User: A tyrosine on a target helix lies against two of the binder's phenylalanines in this complex. The target is a bacterial protein with a restriction system Mrr-like N-terminal domain, and the partner is an 83-residue minibinder.

Target: MPKIRVRHGENEIELDGDLDFIAQNLKSFYERLGLVGGKTSPATLKQDILSSEKPKEKGAIPTPVEFYKSKGKTDGISQILIFGKYLEQYMDKPEFTRADVNALTSQAKFSKDIHSQYFTNAVKQGLLRMHDGGKYSLTLSAEEILSAL

Starting binder: SPESERLDFSDEFIRDVFFAVINGDITFEQGMRVFRMMTRESQRRMLDFIRDFLAHDQGFDPEQYRRARRLLALFERIARASQ

Computed backbone of the complex, before any changes:
């Protein structure tokens, strides 16, 4: 069972699986650190000759505050959905905790943590699904709300 | 209660009490008892929090909003009576 552990500075990744899986995730790891030029998977490298029609302006990950402000909603439940989407989309955390969300609100310089009651109500409204260990995930209803922002 | 016997509560505790009342986890009377124990400053922060909660759509259900409005009225009455 192939297994590799790679560390660069304070960043570290450990991968366990077949070689193609390992290669793909190592490439993604180094791309996030800015250590690899270009923006392509191995398969896409062969296509670069033929197609550059997709301007990849998503190379820069927005900050949590930039992402939050782009959505235009400020109530506590909306904040959970927006930061939850950030965790899922940019941090590969489709299951997140209250602490994960509040770490992002702290980065965005919010004066107060989002109270646990907002998470409880979001679950009751069908916007979050609760998992073991105090984890939450976005439901389809939450995705519909987020897409309309 | 004499002001020297009142307690200064954190914003986190103030929010815990408010949500406990509007959810029905504690009674209005229990909430009022805690409010009477607060310093005037803590009472002011509680009132400001409830007013802000009610001024915006927070995505809570109608029963929670009805209880919040009733609680605000009760707390305002207590705060006025202690002037």
């Amino acid at each position: 069972m192939p297994k590799i552990r790679v560390r660069h500075g304070e960043n570290e990744i450990e991968l366990d699986g077949d070689l193609d899986f390992i290669a793909q995730n190592l490439k993604s790891f180094y791309e996030r650190l800015g250590l690899v030029g270009g923006k392509t998977s191995p398969a896409t490298l062969k296509q670069d000759i033929l197609s550059s029609e997709k301007p990849k302006e998503k190379g820069a990950i927005p900050t949590p505050v930039e992402f939050y402000k782009s959505k235009g909603k400020t109530d506590g439940i909306s904040q959970i959905l927006i930061f939850g989407k950030y965790l899922e989309q940019y941090m590969d955390k489709p299951e997140f905790t209250r602490a994960d969300v509040n770490a992002l609100t702290s980065q965005a310089k919010f004066s107060k943590d989002i109270h646990s009651q907002y998470f409880t109500n979001a679950v009751k409204q069908g916007l979050l699904r609760m998992h073991d260990g105090g984890k939450y995930s976005l439901t389809l209803s939450a995705e519909e709300i987020l897409s309309a922002l | 209660s004499p002001e020297s016997e009142r307690l200064d509560f954190s914003d986190e505790f103030i929010r815990d009490v408010f949500f406990a009342v509007i959810n029905g986890d504690i009674t209005f009377e229990q909430g009022m008892r805690v409010f009477r124990m607060m310093t005037r400053e803590s009472q002011r922060r509680m009132l400001d929090f409830i007013r802000d909660f009610l001024a915006h759509d927070q995505g809570f259900d109608p029963e929670q909003y009805r209880r919040a409005r009733r609680l605000l009225a009760l707390f305002e009455r207590i705060a006025r009576a202690s002037q």

How do they meet?

Reply: That tyrosine is the target's Tyr118, contacted by binder Phe19 from helix 1 and Phe60 from a loop, with hydrogen bonds and salt bridges around them. All structures and effects here are computed, with no experimental confirmation. Each step makes one swap in the reference, the best design so far.

User: Would D16N help or hurt the predicted interaction?

Reply: Neither, really. In helix 1, Asn16 hydrogen-bonds to target His115 as Asp16 does, so the charge seems dispensable. The pose shifts, bringing binder Phe13 and Met37 against target Ile13, to no net benefit. The reference stays.

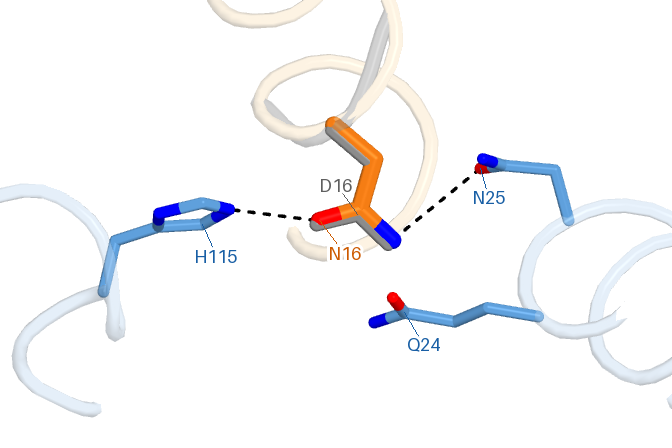
D16N near target His115, with the old side chain gray, the new one orange and target residues blue. In every panel, a dashed line is a polar contact in that particular model; the description keeps to bonds found in a majority of the models.

User: Up, down or flat: how does F53Q affect predicted binding?

Reply: Down. Binder Phe53, in helix 3, only grazes target Tyr118, yet with glutamine the complex cannot be modelled confidently. So light a contact hardly explains the loss; the ring may support the binder's own fold. Phe53 stays.

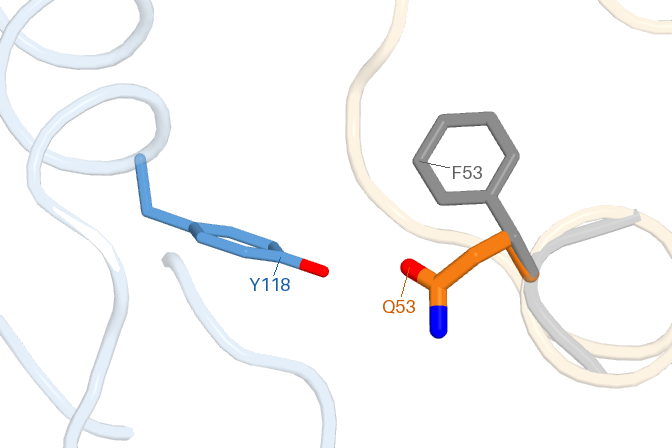
F53Q laid onto the earlier pose, with target Tyr118.

User: With Q64E, would you expect a stronger or weaker binder?

Reply: Neither; the prediction is comparable to before. Glu64, in helix 4, keeps the glutamine's hydrogen bond to target Asn121 and adds a salt bridge to target Lys124 in a shifted pose. An extra charge pair does not always pay, and the swap is not kept.

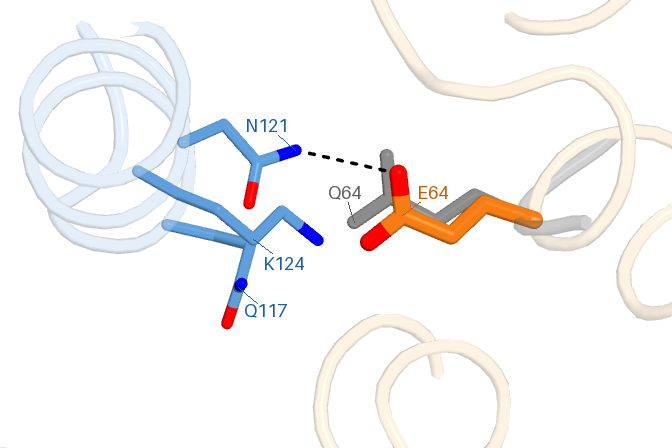
Q64E with target Gln117, Asn121 and Lys124.

User: Is R15E predicted to help or hurt?

Reply: Help, by a large margin. Binder Arg15, in helix 1, hydrogen-bonds to the backbone of target Asp113. Glu15 instead forms a salt bridge with target Lys112 and rests against His115. Replacing a positive charge with a negative one near that lysine is the likely benefit.

The pose also moves: binder Asp11, Phe49 and His56 meet target Lys112, Tyr118 and Asp75 respectively, while binder Phe60 leaves target Gln117. This variant becomes the reference.

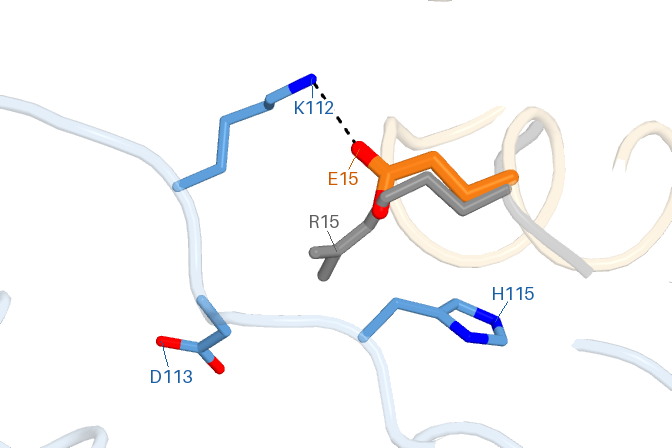
R15E with target Lys112, Asp113 and His115.

User: Does Q30S send predicted binding up, down or leave it flat?

Reply: Flat. Binder Gln30, in helix 2, just brushes target Ile4 and Arg5, and the shorter serine makes no lasting contact. That touch apparently contributes little. The reference is unchanged.

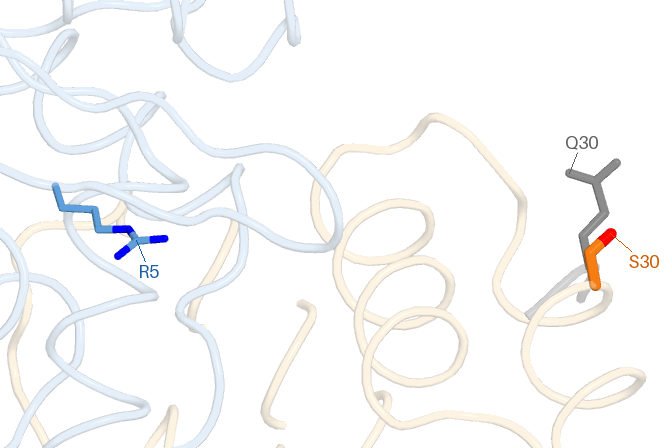
Q30S with target Arg5.

User: Is the E5T variant modelled as stronger or weaker?

Reply: Neither. Position 5 lies in a loop near the binder's N-terminus, where neither glutamate nor threonine engages the target consistently. The swap is left out.

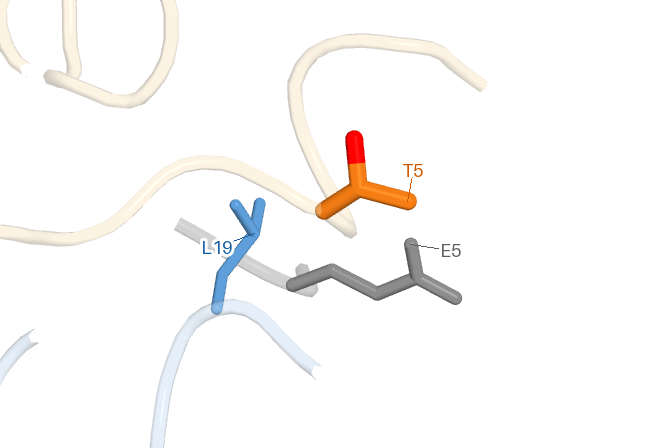
E5T with target Leu19.

User: Would D57E help or hurt in the model?

Reply: Help. Asp57, in the binder loop before helix 4, has no stable target contact. Glu57 lies against target Asp75 and Tyr118 and hydrogen-bonds to the backbone of Gly76. One more methylene seems to supply the reach, outweighing the nearby like charge of Asp75.

In the adjusted pose, binder Gln58 and Gln64 hydrogen-bond to target Lys73 and Asn121 respectively, while the contacts that Asp11, Phe49 and His56 gained with R15E lapse. The reference now carries R15E and D57E.

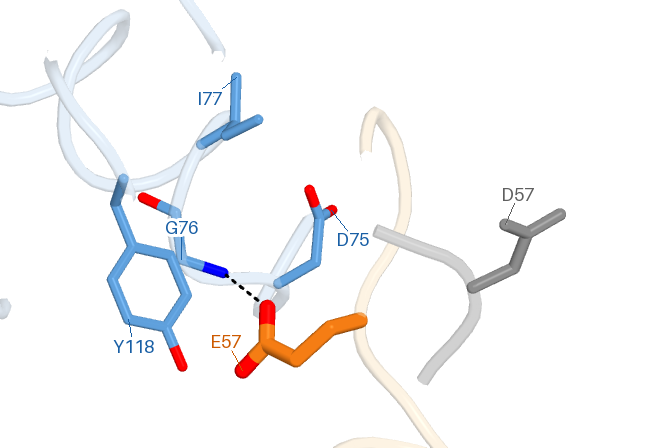
D57E with target Asp75, Gly76, Ile77 and Tyr118.

User: Up, down or flat for predicted binding with Q64K?

Reply: Down, sharply. Binder Lys64 gives up the hydrogen bond to target Asn121 and puts a positive charge beside target Lys124. Since glutamine and glutamate both suit this spot, repulsion and the lost bond are plausible causes.

As the pose shifts, binder Glu12 loses its salt bridge to target Arg98, and Gln58 its bond to Lys73. New hydrogen bonds from the binder backbone at Phe60 to target Asn121 and Gln125 do not compensate. Gln64 stays.

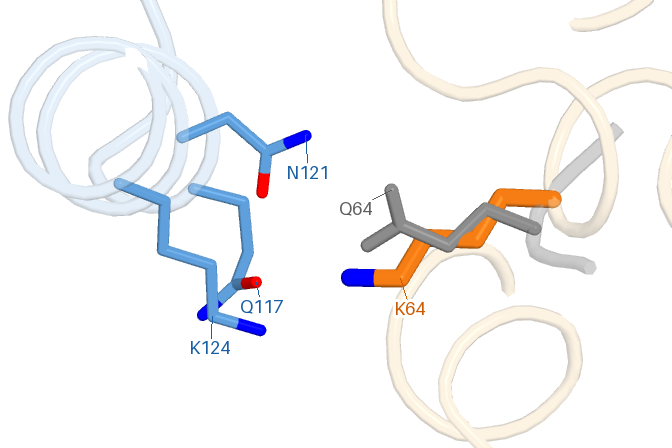
Q64K with target Gln117, Asn121 and Lys124.

User: If E57R were made, would you expect stronger or weaker binding?

Reply: Weaker, in the prediction. Arginine might seem a natural partner for target Asp75, but binder Arg57 settles on nothing, forfeiting the glutamate's packing and its bond to Gly76. The hydrogen bonds from binder Gln58 and Gln64 go too. Binder Phe49 returns to target Tyr118 and His56 meets Thr74 and Asp75, without making up the difference. Glu57 is retained.

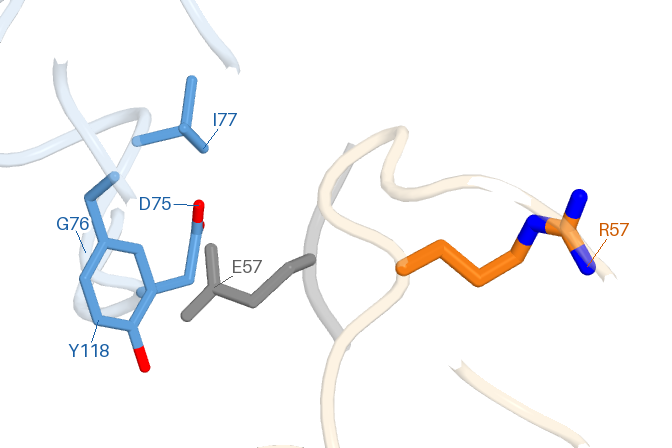
E57R with target Asp75, Gly76, Ile77 and Tyr118.

User: Should V34M help or hurt, going by the predictions?

Reply: Neither, really. The pose moves, but the longer methionine in binder helix 2 finds no more lasting target contact than valine does. The reference stands.

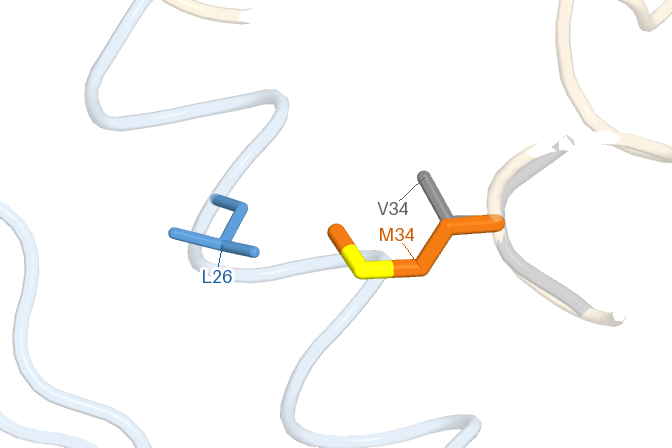
V34M with target Leu26.

User: Which way does predicted binding go with A20S?

Reply: It stays flat. Although position 20 adjoins Phe19 in binder helix 1, neither alanine nor serine holds a target contact. The pose shifts, the hydroxyl finds no regular partner on the target, and Ala20 stays.

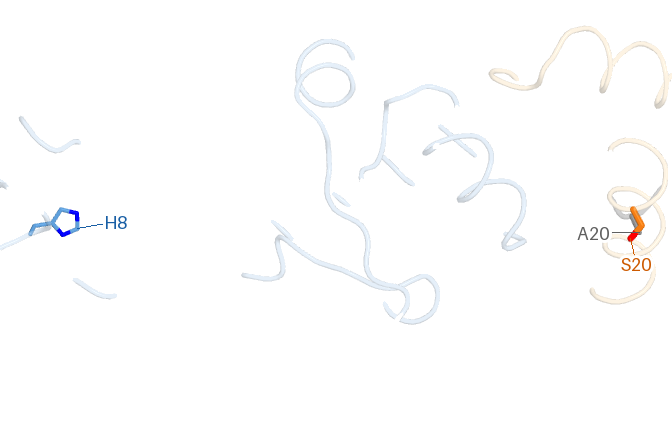
A20S with target His8.

User: Does R33Y make a stronger or weaker predicted binder?

Reply: Neither; it is much as before. Arg33, in binder helix 2, has no persistent contact, whereas Tyr33 leans on target Leu19 in a shifted pose. That patch lies outside the main site and seems to offer little, so the swap is dropped.

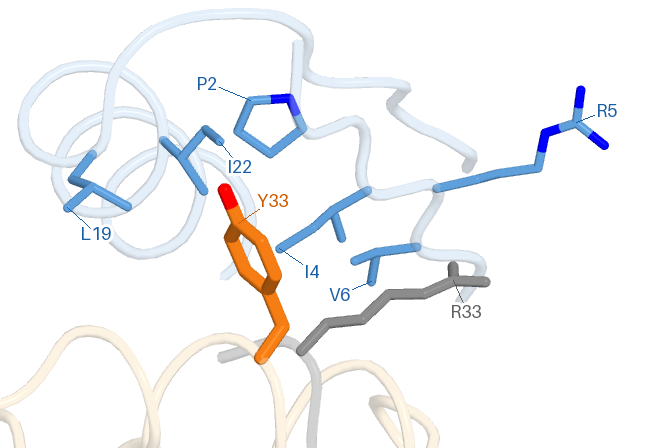
R33Y with target residues including Ile4, Leu19 and Ile22.

User: Would D16E help or hurt the modelled interaction?

Reply: Neither, really. Binder Glu16 keeps the hydrogen bond to target His115 and also packs against it, while the shifted pose loses the bridge from binder Glu12 to target Arg98. Gain and loss may cancel. All three residues tried here make the His115 bond, and Asp16 remains.

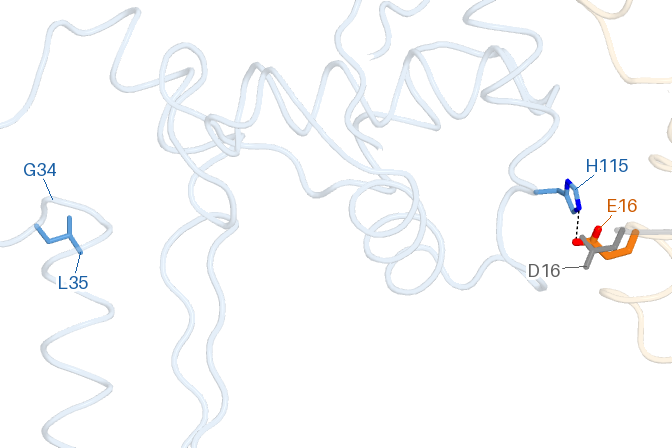
D16E with target Gly34, Leu35 and His115.

User: Up, down or flat: what is predicted for E57I?

Reply: Down, a long way. With binder Ile57, no reliable arrangement of the complex emerges. Isoleucine is branched and nonpolar, unable to replace the glutamate's side-chain hydrogen bond to target Gly76. Alongside aspartate and arginine, it suggests this position needs both reach and a hydrogen-bond acceptor. Glu57 stays.

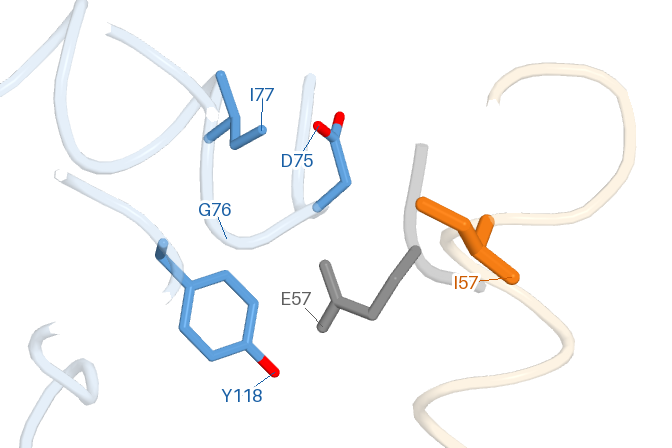
E57I laid onto the earlier pose, with target Asp75, Gly76, Ile77 and Tyr118.

User: With F19L, is the expected binding stronger or weaker?

Reply: Much weaker. Binder Phe19 lies against target His115, Gln117 and Tyr118 at once, and with leucine the model cannot place the binder with confidence. Leucine is still hydrophobic, so the ring's size and flat face probably matter. The reference keeps Phe19.

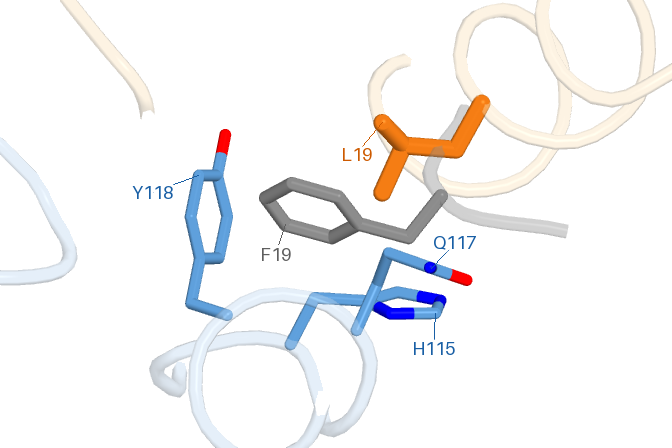
F19L with target His115, Gln117 and Tyr118.

User: Does Q30E help or hurt the prediction?

Reply: Neither, really. In the current reference, binder Gln30 has no firm target contact, and Glu30 makes none either. A shift brings binder Leu7 onto target Ala23 and binder Phe60 onto target Ile77, without a clear gain. The swap is not carried forward.

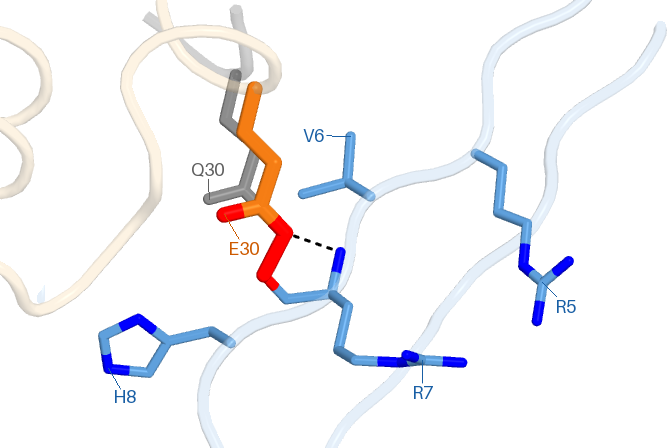
Q30E with target Arg5, Val6, Arg7 and His8.

User: Is predicted binding up, down or flat with Q58M?

Reply: Flat. The binder loop trades Gln58's hydrogen bond to target Lys73 for Met58's packing on target Asp75, and the pose adjusts. Either contact seems to serve, so Gln58 stays.

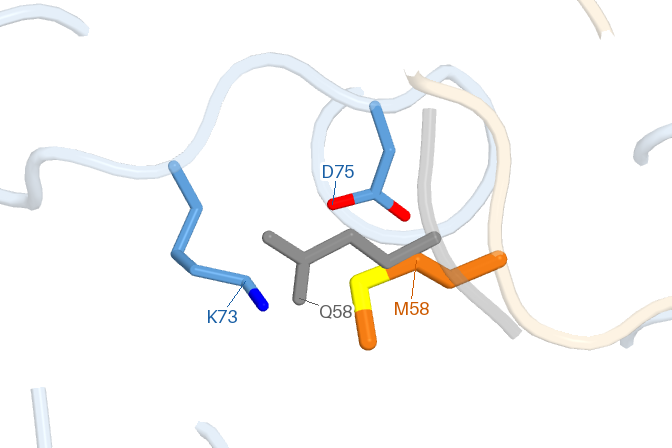
Q58M with target Lys73 and Asp75.

User: Would you expect F60L to bind more strongly or more weakly?

Reply: Far more weakly, as modelled. Binder Phe60 sits against target Tyr118 and Asn121, and the leucine variant has no dependable pose. The smaller, nonaromatic side chain presumably cannot cover the same surface. Phe60 is kept.

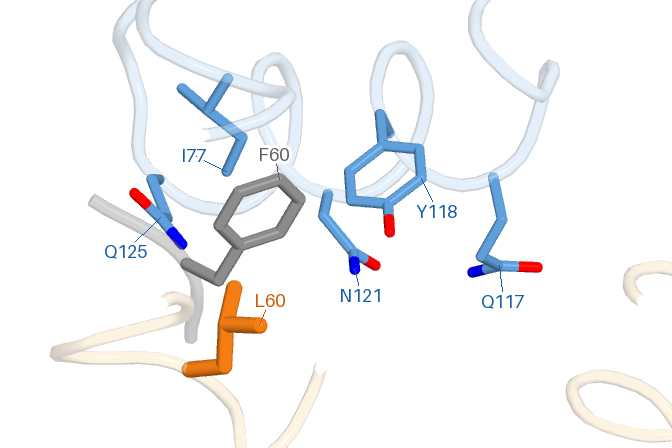
F60L with target Ile77, Gln117, Tyr118, Asn121 and Gln125.

User: Is F19R expected to help or hurt?

Reply: Hurt, severely. Binder Arg19 leaves the complex without a trustworthy model. Arginine is large and has a flat tip, but it is flexible and charged. Taken with leucine, this suggests that neither bulk nor hydrophobicity alone replaces a ring against target His115, Gln117 and Tyr118. The reference is unchanged.

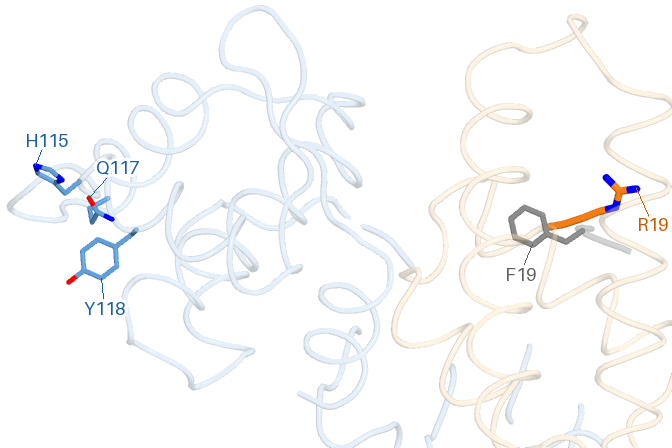
F19R with target His115, Gln117 and Tyr118.

User: Which design comes out best overall?

Reply: The one carrying R15E and D57E, which has a confidently modelled interface and far better predicted binding than the start.

Final binder: SPESERLDFSDEFIEDVFFAVINGDITFEQGMRVFRMMTRESQRRMLDFIRDFLAHEQGFDPEQYRRARRLLALFERIARASQ

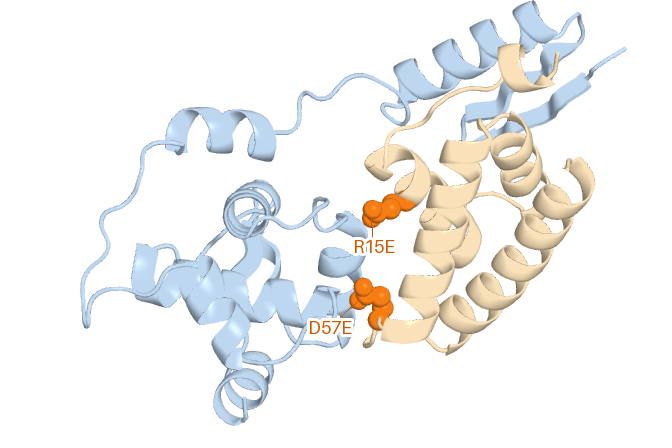
The final complex, with the target pale blue, the binder pale orange and the side chains changed by R15E and D57E as orange spheres.

User: So what does this target want from a binder?

Reply: The predictions favor aromatic rings at binder positions 19 and 60, both against target Tyr118, and keeping Phe53 nearby. They also favor two glutamates: one at 15 to pair with target Lys112, and one at 57 to reach the backbone of target Gly76.

Around these, binder position 16 accepts aspartate, asparagine or glutamate for bonding to target His115, and position 64 accepts glutamine or glutamate for bonding to Asn121. Binder Glu12, Asn23, Phe49 and Asp61 meet target Arg98, Gln117, Lys112 and Lys124 respectively, though no swap tests them directly. The swaps tried at 5, 20, 30, 33, 34 and 58 make little difference.

The predictions argue against positive charges at 15, 57 and 64, against a shorter acid or an isoleucine at 57, and against giving up the rings at 19, 53 or 60, even for leucine at 19 or 60.